Researcher: The target is a bacterial DUF2147 domain-containing protein: MIKSALTLSLGLLSLAAHAQMSPVGLWRSIDDESKQPKAEIRISQNAAGGLSGVVERSLQNNPNTEPNCNLCTDDRKDKPKIGMEIIRGGQQSDGKAVWEGGKILDPENGKNYSLRLTPIDGGKKLEVRGFIGAPILGRTQTWIRVQ

The starting binder is a 126-residue nanobody: EVQLVESGGGLVQPGGSLRLSCAASGFTFTLSDIIHWVRRAPGKGEELVARIRVKTGKTYYADSVKGRFTISADISKNTAYLQMNSLRVEDTAVYYCARTEIDEYSPFAFNGIAHWGQGTLVTVSS

Computed backbone of the complex, before any changes:
Amino acid sequence: MIKSALTLSLGLLSLAAHAQMSPVGLWRSIDDESKQPKAEIRISQNAAGGLSGVVERSLQNNPNTEPNCNLCTDDRKDKPKIGMEIIRGGQQSDGKAVWEGGKILDPENGKNYSLRLTPIDGGKKLEVRGFIGAPILGRTQTWIRVQ
Amino acid sequence: EVQLVESGGGLVQPGGSLRLSCAASGFTFTLSDIIHWVRRAPGKGEELVARIRVKTGKTYYADSVKGRFTISADISKNTAYLQMNSLRVEDTAVYYCARTEIDEYSPFAFNGIAHWGQGTLVTVSS
Repeated sequence: MIKSALTLSLGLLSLAAHAQMSPVGLWRSIDDESKQPKAEIRISQNAAGGLSGVVERSLQNNPNTEPNCNLCTDDRKDKPKIGMEIIRGGQQSDGKAVWEGGKILDPENGKNYSLRLTPIDGGKKLEVRGFIGAPILGRTQTWIRVQ
Repeated sequence: EVQLVESGGGLVQPGGSLRLSCAASGFTFTLSDIIHWVRRAPGKGEELVARIRVKTGKTYYADSVKGRFTISADISKNTAYLQMNSLRVEDTAVYYCARTEIDEYSPFAFNGIAHWGQGTLVTVSS
């Protein structure tokens, strides 16, 4: 009885700790200059370990925001930005808390960026680095976990 | 047609100063630009030395150059600068200017495609 309850508690703590140091979850993107929230992105993981990120809602107050990705050049062209899969792929790097090899689409300009995701602060934050070509010229945003 | 041209490199003694320039040609620097200085020392990889967000003036410096180097941009002259003071032998490198653009209304505001200069050599030697 006591042994079974203790084992279950330890198992739950292990799972919670692992889930927190993961890009999986609901995230709020924050502009690193204005500090304003911009969107909520749900990241999930398929059976092969690859990531998928979907825009669940926009938090921007810009009235000139086009609702469709008219500048996209692939299967997402002219599709609504809300509900769009913007993160595709990525794999965890050799036991590190870093996910690489995926892409992130910016639905405002239609550009696909190479993506590096690093959970930090005990999984409460996610460093999201987007770049084209050289990673050294990329830019990092810090997203805040909602779920 | 779109070019960045670095100038101002050369041979200088330790403790000396140089001012690098990065002139844009075929386009004009705008408030949407981020200007970077990257260096490659012999036998080493790339190091981001400094970066400036044109709109805000916000800067970044590598720890190895903080307090010695200053990045600036002058939109009216379509030119960015890297003032390098108190130069050390380890600052010897080819210095490259690069420009990226961001869309502030983007939910992510990632840096776009970079335009690179061809580099200017800085040699710090007694």

How does it sit on the target?

Modeller: Mostly through CDR3. Numbering each chain sequentially, without an antibody scheme, binder F108 lies against target I86, I104, D106, P107 and W143, while binder F110 meets target I104, Y113, V128 and G130. Binder H36, A98, T100 and W116 surround L137 in a target loop, and binder R53 forms a salt bridge with target E33. All structures and outcomes here are computed predictions, not measurements.

Researcher: Would ordering F110→V give me a better binder than I have now?

Modeller: No, a worse one is predicted. The phenylalanine in CDR3 covers a largely hydrophobic patch on the target's strands, around I104 and Y113. Valine is probably too short to span it, though the mutant cannot be placed reliably enough to describe its contacts.

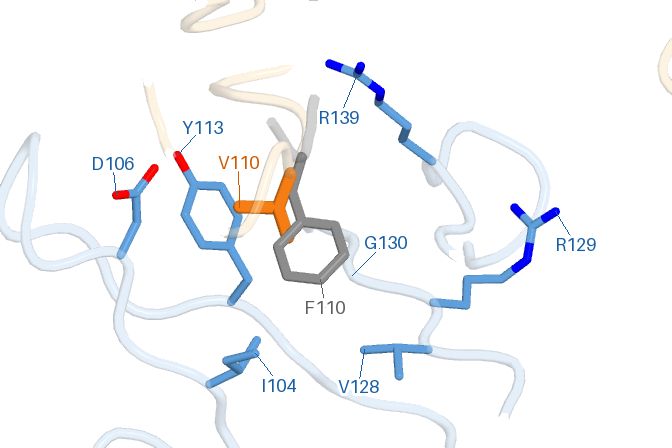
F110→V near target I104, Y113, V128 and G130, with the old side chain gray, the new one orange and target residues blue. Only one of the repeated predictions is pictured each time, with dashes for its possible hydrogen bonds; the description keeps to bonds found in a majority of the models.

Researcher: Does N111→R strengthen binding to the target?

Modeller: No, predicted binding gets weaker. Binder N111 hydrogen-bonds to the backbone of target L137 and rests against target R139. A long, positive side chain may be unwelcome beside that arginine, but this is an inference, since the mutant has no dependable pose.

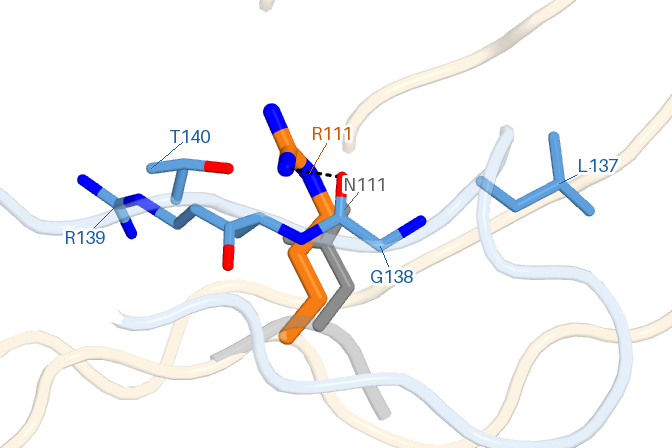
N111→R beside target L137, G138 and R139.

Researcher: If we swap in P107→L, does the binder hold on any differently?

Modeller: Yes, it is predicted to hold on far better, and this becomes the running best. The binder's proline touched target P107 and E108. Leucine keeps the first contact, reaches target K38 and Q60, and makes a backbone hydrogen bond to target D106. Binder F108 also gains a backbone bond to that aspartate, while binder S106 loses its hydrogen bond there. Unlike proline, leucine has a backbone NH to donate, so better backbone pairing may matter alongside the longer reach.

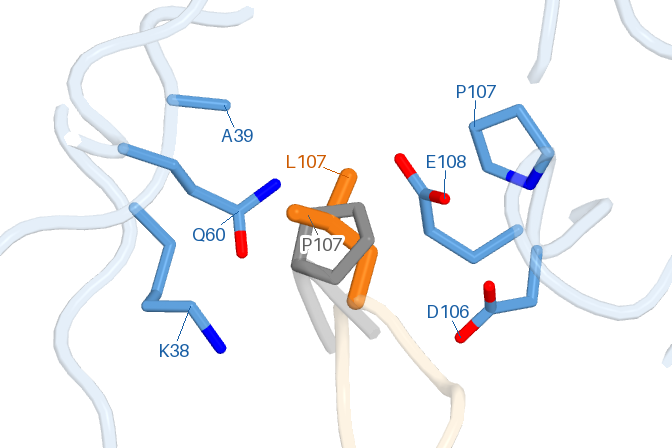
P107→L among target K38, Q60, D106, P107 and E108.

Researcher: With that leucine in place, what would you expect N111→P to do?

Modeller: Probably strengthen binding, so the running best now carries both substitutions. The asparagine was hydrogen-bonding to the backbone of target L137 and G138. Proline gives up those bonds and sits against target G138 and R139, while binder F110 loses touch with target V128. Proline restricts the backbone, and may hold this part of CDR3 in a shape that suits the target.

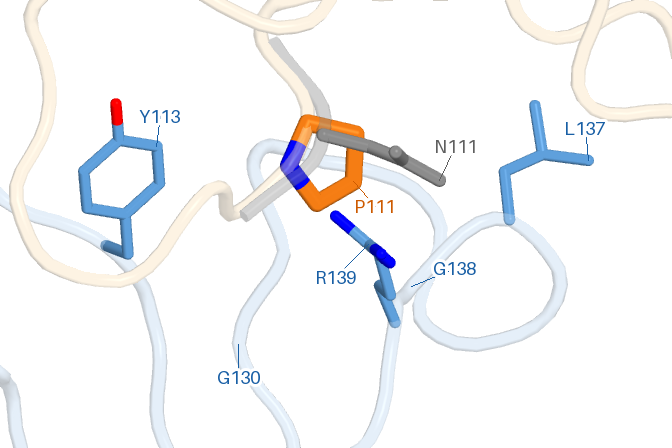
N111→P beside target L137, G138 and R139.

Researcher: Can D103→L be regarded as beneficial for engaging the target?

Modeller: No, it is predicted to be detrimental, and the aspartate stays. Binder D103, in CDR3, only grazes target N109 and K111. Leucine packs against both, and binder Y105 gains a backbone hydrogen bond to target N109. The added contact may not repay replacing a negative charge near a lysine with a greasy group in polar surroundings.

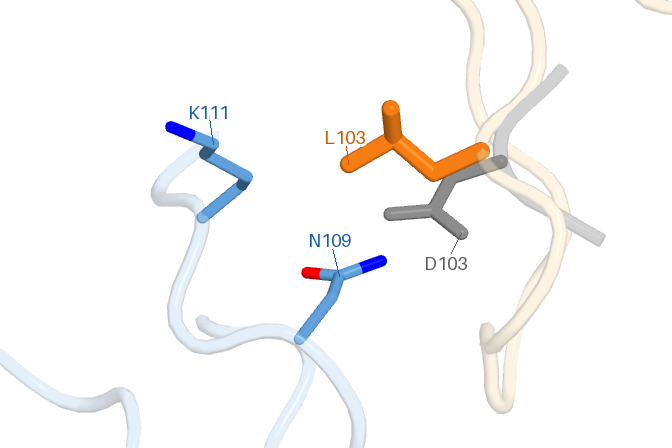
D103→L next to target N109 and K111.

Researcher: Where does the A98→I mutant stand relative to the running best?

Modeller: Level with it in predicted binding, so it is not carried forward. Either residue at this base of CDR3 touches target L137, but with isoleucine, binder T100 loses its contact with that leucine. The extra bulk seems to exchange one contact for another.

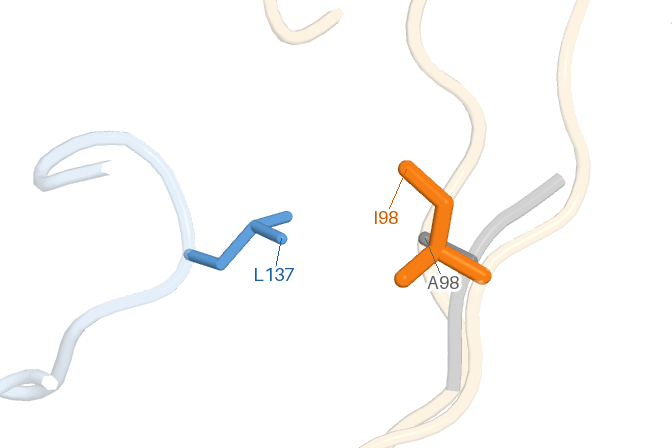
A98→I next to target L137.

Researcher: Would ordering Y105→N give me a better binder?

Modeller: No, an equivalent one is predicted, and tyrosine stays. Binder Y105 just brushes target E108. Asparagine hydrogen-bonds to that residue's backbone and uses its own backbone to bond with target N109. Such bonds compete with water, which may explain why they bring no clear gain.

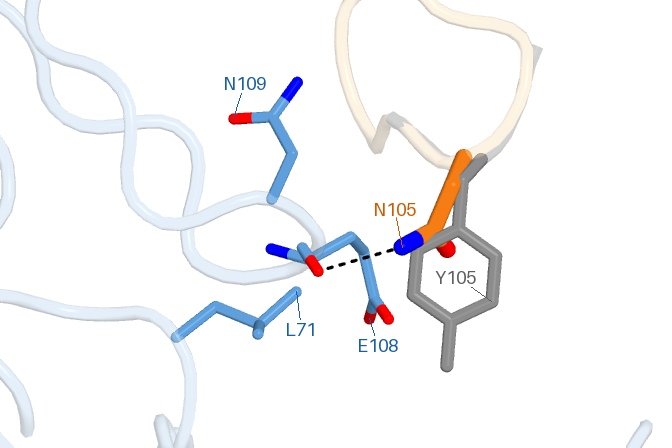
Y105→N near target L71, E108 and N109.

Researcher: Does V54→L strengthen binding?

Modeller: No, modelled binding stays about the same, and the running best is unchanged. Neither valine nor leucine at this CDR2 position makes lasting contact with the target, so the added carbon presumably has nothing to engage.

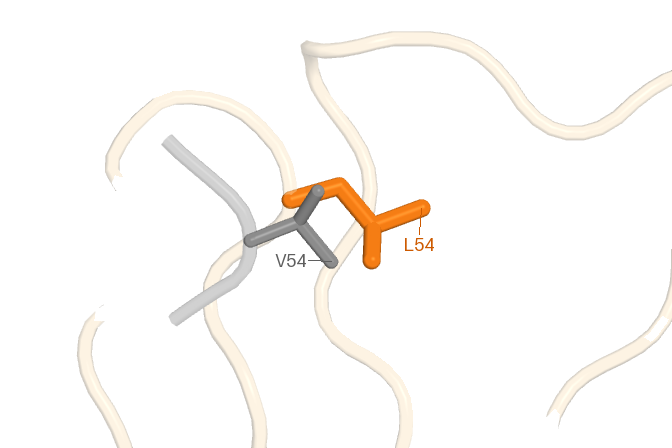
V54→L in the binder, with no target residue close enough to be drawn.

Researcher: If we swap in I113→P, does the binder's hold change?

Modeller: Not really; the predicted hold is much as before, and isoleucine stays. Both residues at this CDR3 position lean on target I132. The smaller ring appears sufficient for that contact, with no evident benefit from stiffening the backbone here.

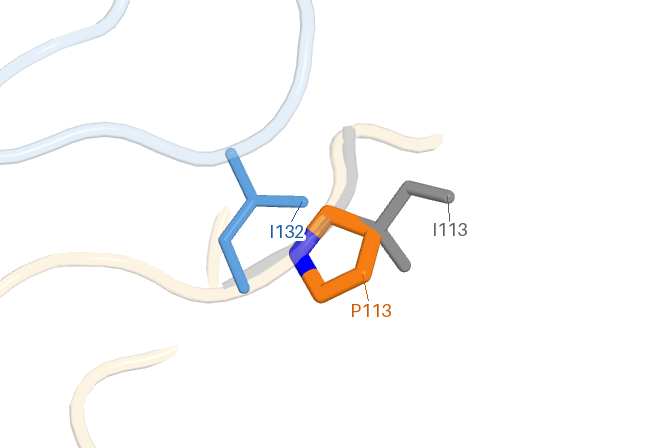
I113→P next to target I132.

Researcher: What would you expect G112→F to do to binding strength, if anything?

Modeller: Probably weaken it, so glycine is kept. Binder G112 scarcely reaches target I132. The new ring lies against target K111 and Y113, and binder V38 and W116 pick up target I136, but binder I113 comes away from target I132. Making room for the ring, or losing glycine's backbone freedom, may shift the loop into a poorer fit.

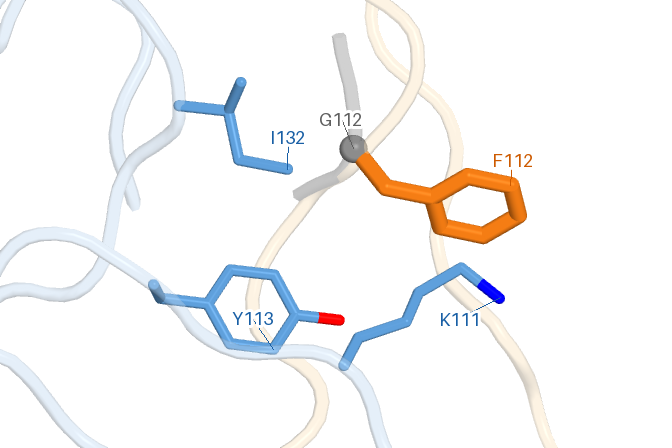
G112→F near target K111, Y113 and I132.

Researcher: Can F110→V be regarded as beneficial now that the binder carries L107 and P111?

Modeller: No, it is predicted to be highly detrimental. In the running best, the ring covers target I104, Y113 and G130, whereas the valine mutant again has no reliable placement. The two retained substitutions apparently do not relieve the need for a large side chain on this patch.

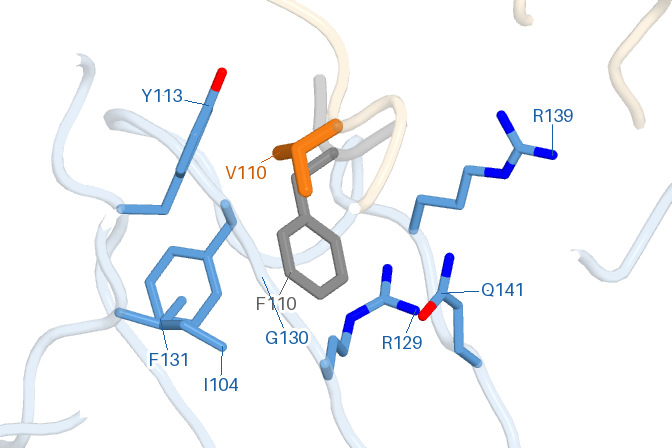
F110→V near target I104, Y113, G130 and R139.

Researcher: Where does F108→I stand against the running best?

Modeller: Far behind it in predicted binding. Binder F108 nestles among target I86, I104, D106, Q141 and W143, with backbone hydrogen bonds to D106 and Q141. Isoleucine packs only against target I104, D106 and Y113. The bond to target Q141 survives, but binder positions 107 and 108 both lose theirs to target D106. New backbone bonds from binder E104 and Y105 to target K38 and Q60 suggest that the loop rearranges, perhaps because isoleucine branches so close to the backbone.

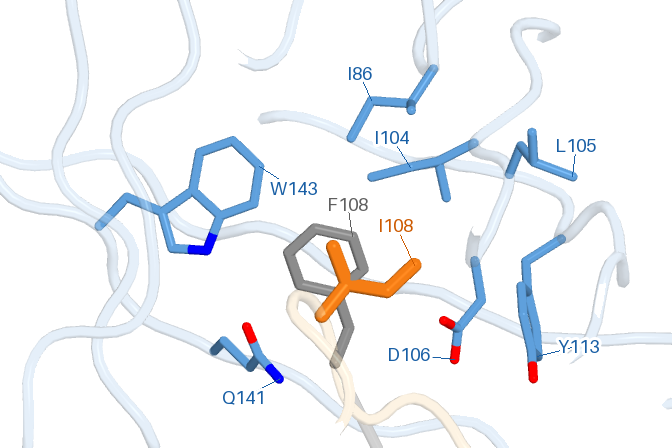
F108→I among target I86, I104, D106, Y113, Q141 and W143.

Researcher: Would ordering Y105→W get me a better binder?

Modeller: No, it is predicted to be equivalent and is not adopted. Where the binder's tyrosine only skimmed target E108, tryptophan spreads across target L71, E108 and N109. Covering more of this largely polar edge seems to be worth little.

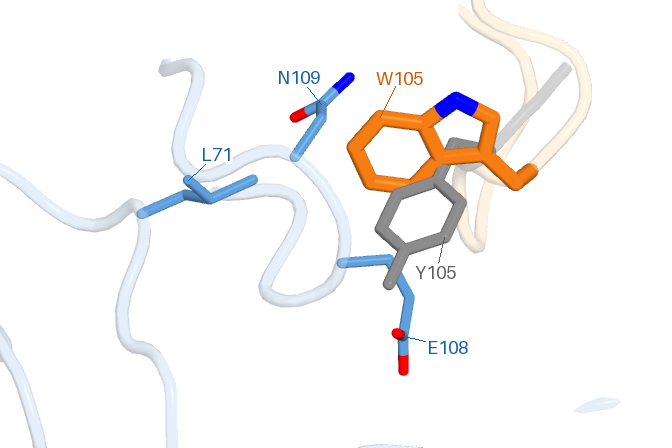
Y105→W near target L71, E108 and N109.

Researcher: Does P111→Q strengthen binding?

Modeller: No, computed binding gets much weaker. Glutamine keeps the contact with target R139 and restores a hydrogen bond to the backbone of target L137, but lacks proline's packing against target G138. Binder R51 also ends up near target R129, bringing two positive charges together. A looser loop and that repulsion could both contribute.

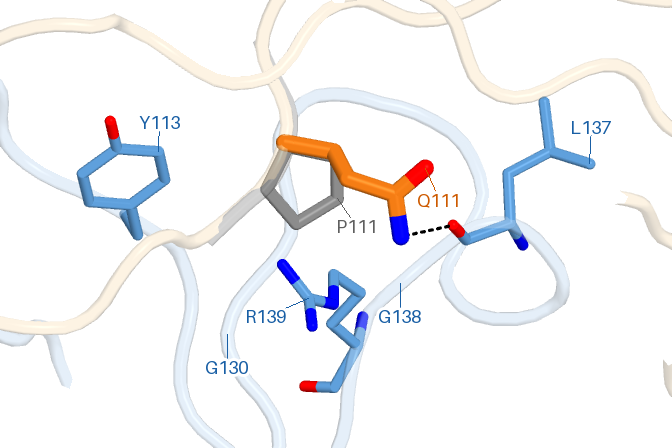
P111→Q beside target L137, G138 and R139.

Researcher: If we swap in P111→T, does the binder hold on any differently?

Modeller: Yes, it is predicted to lose some hold, so proline stays. Threonine also bonds to the backbone of target L137 and touches target R139 without packing against G138, and binder F110 regains target V128. Asparagine, glutamine and threonine all make that hydrogen bond and all trail proline, which suggests that shape counts for more here.

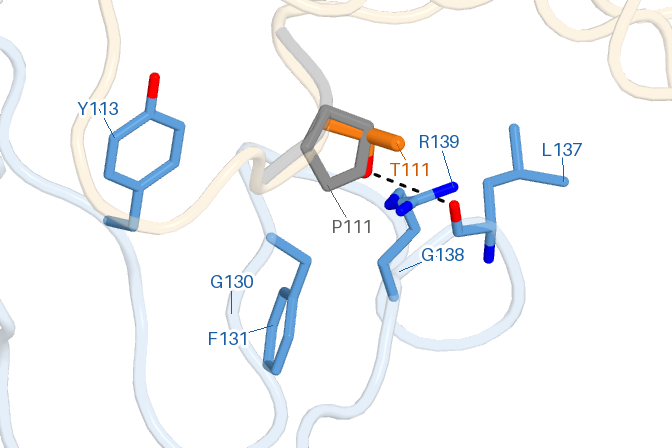
P111→T beside target L137, G138 and R139.

Researcher: What would you expect Y105→E to do to binding?

Modeller: Probably nothing, and the running best stands. Like tyrosine, glutamate hardly meets target E108, so the like charges may stay apart in the solvent. With asparagine and tryptophan also level, binder position 105 looks tolerant of both size and charge.

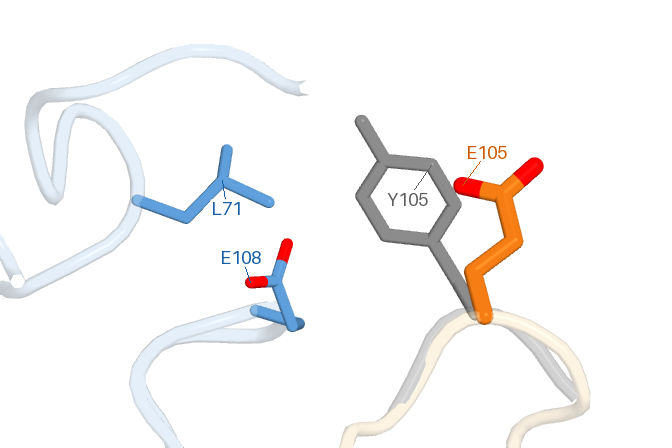
Y105→E near target L71 and E108.

Researcher: Can F108→N be considered beneficial?

Modeller: No, the prediction is that it is detrimental. Asparagine preserves the backbone hydrogen bonds to target D106 and Q141 but loses the ring's packing, including that with target I86, I104 and W143. Binder S106 and L107 gain backbone bonds to target K38, which apparently cannot make up for leaving a hydrophobic pocket unfilled.

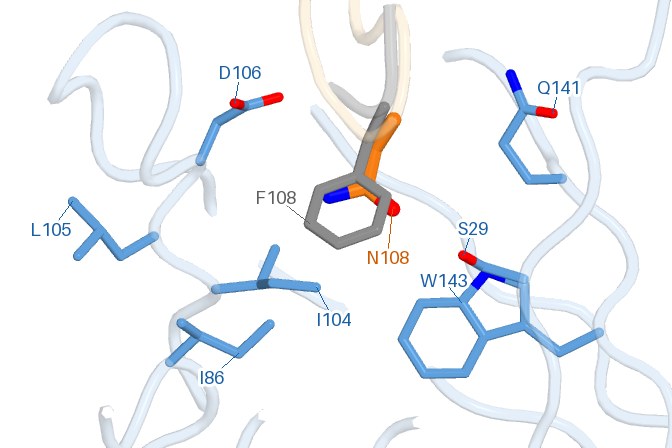
F108→N among target I86, I104, D106, Q141 and W143.

Researcher: Where does F108→H stand relative to the running best?

Modeller: Behind it in modelled binding, so phenylalanine stays. Histidine keeps both backbone bonds and still lies against target I104, D106 and W143, but no longer packs with target I86 or Q141. Its smaller, more polar ring probably suits the pocket less well. Histidine and asparagine both cost less than isoleucine, possibly because they preserve the backbone pairing with target D106.

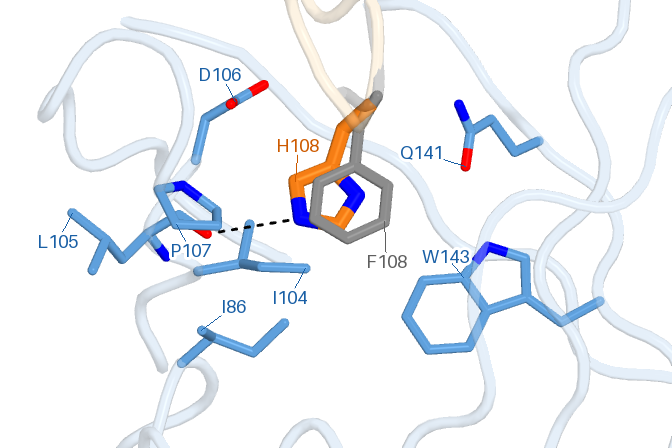
F108→H among target I86, I104, D106, Q141 and W143.

Researcher: Which design ranks best overall?

Modeller: The P107→L + N111→P mutant, which has a confidently modelled interface and is predicted to bind far better than the start: EVQLVESGGGLVQPGGSLRLSCAASGFTFTLSDIIHWVRRAPGKGEELVARIRVKTGKTYYADSVKGRFTISADISKNTAYLQMNSLRVEDTAVYYCARTEIDEYSLFAFPGIAHWGQGTLVTVSS

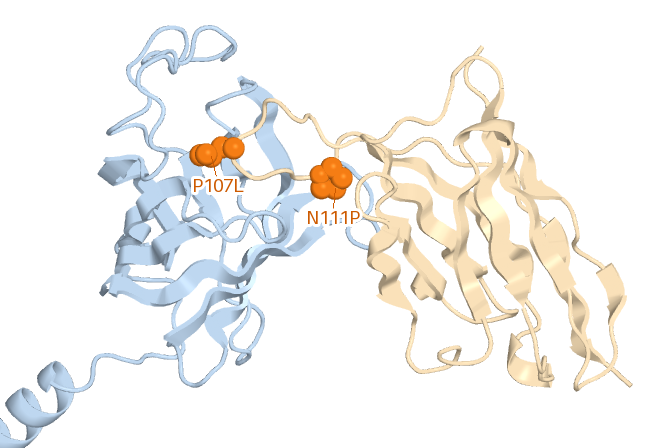
The whole final complex, with the target pale blue, the binder pale orange and the side chains of P107→L + N111→P as orange spheres.

Researcher: What does this target want from a binder?

Modeller: The predictions favor an interface carried by binder positions 107 to 111. At 107 they prefer leucine, which reaches target K38 and Q60 and leaves the backbone free to bond with target D106. They favor phenylalanine at 108, against target I86, I104 and W143, and again at 110, against target I104, Y113 and G130. At 111 they prefer proline, resting on target G138 and R139. Around that core, the binder keeps its packing against target I132, I136 and L137, while the substitutions tried at binder positions 54, 98, 105 and 113 make little difference.

They argue against shrinking either phenylalanine, or giving the binder proline at 107, a polar side chain at 111, leucine in place of D103 or a bulky ring in place of G112. Extra contacts at the edge bring no predicted gain on their own, so the priority is to keep both rings seated and the CDR3 backbone paired with the target.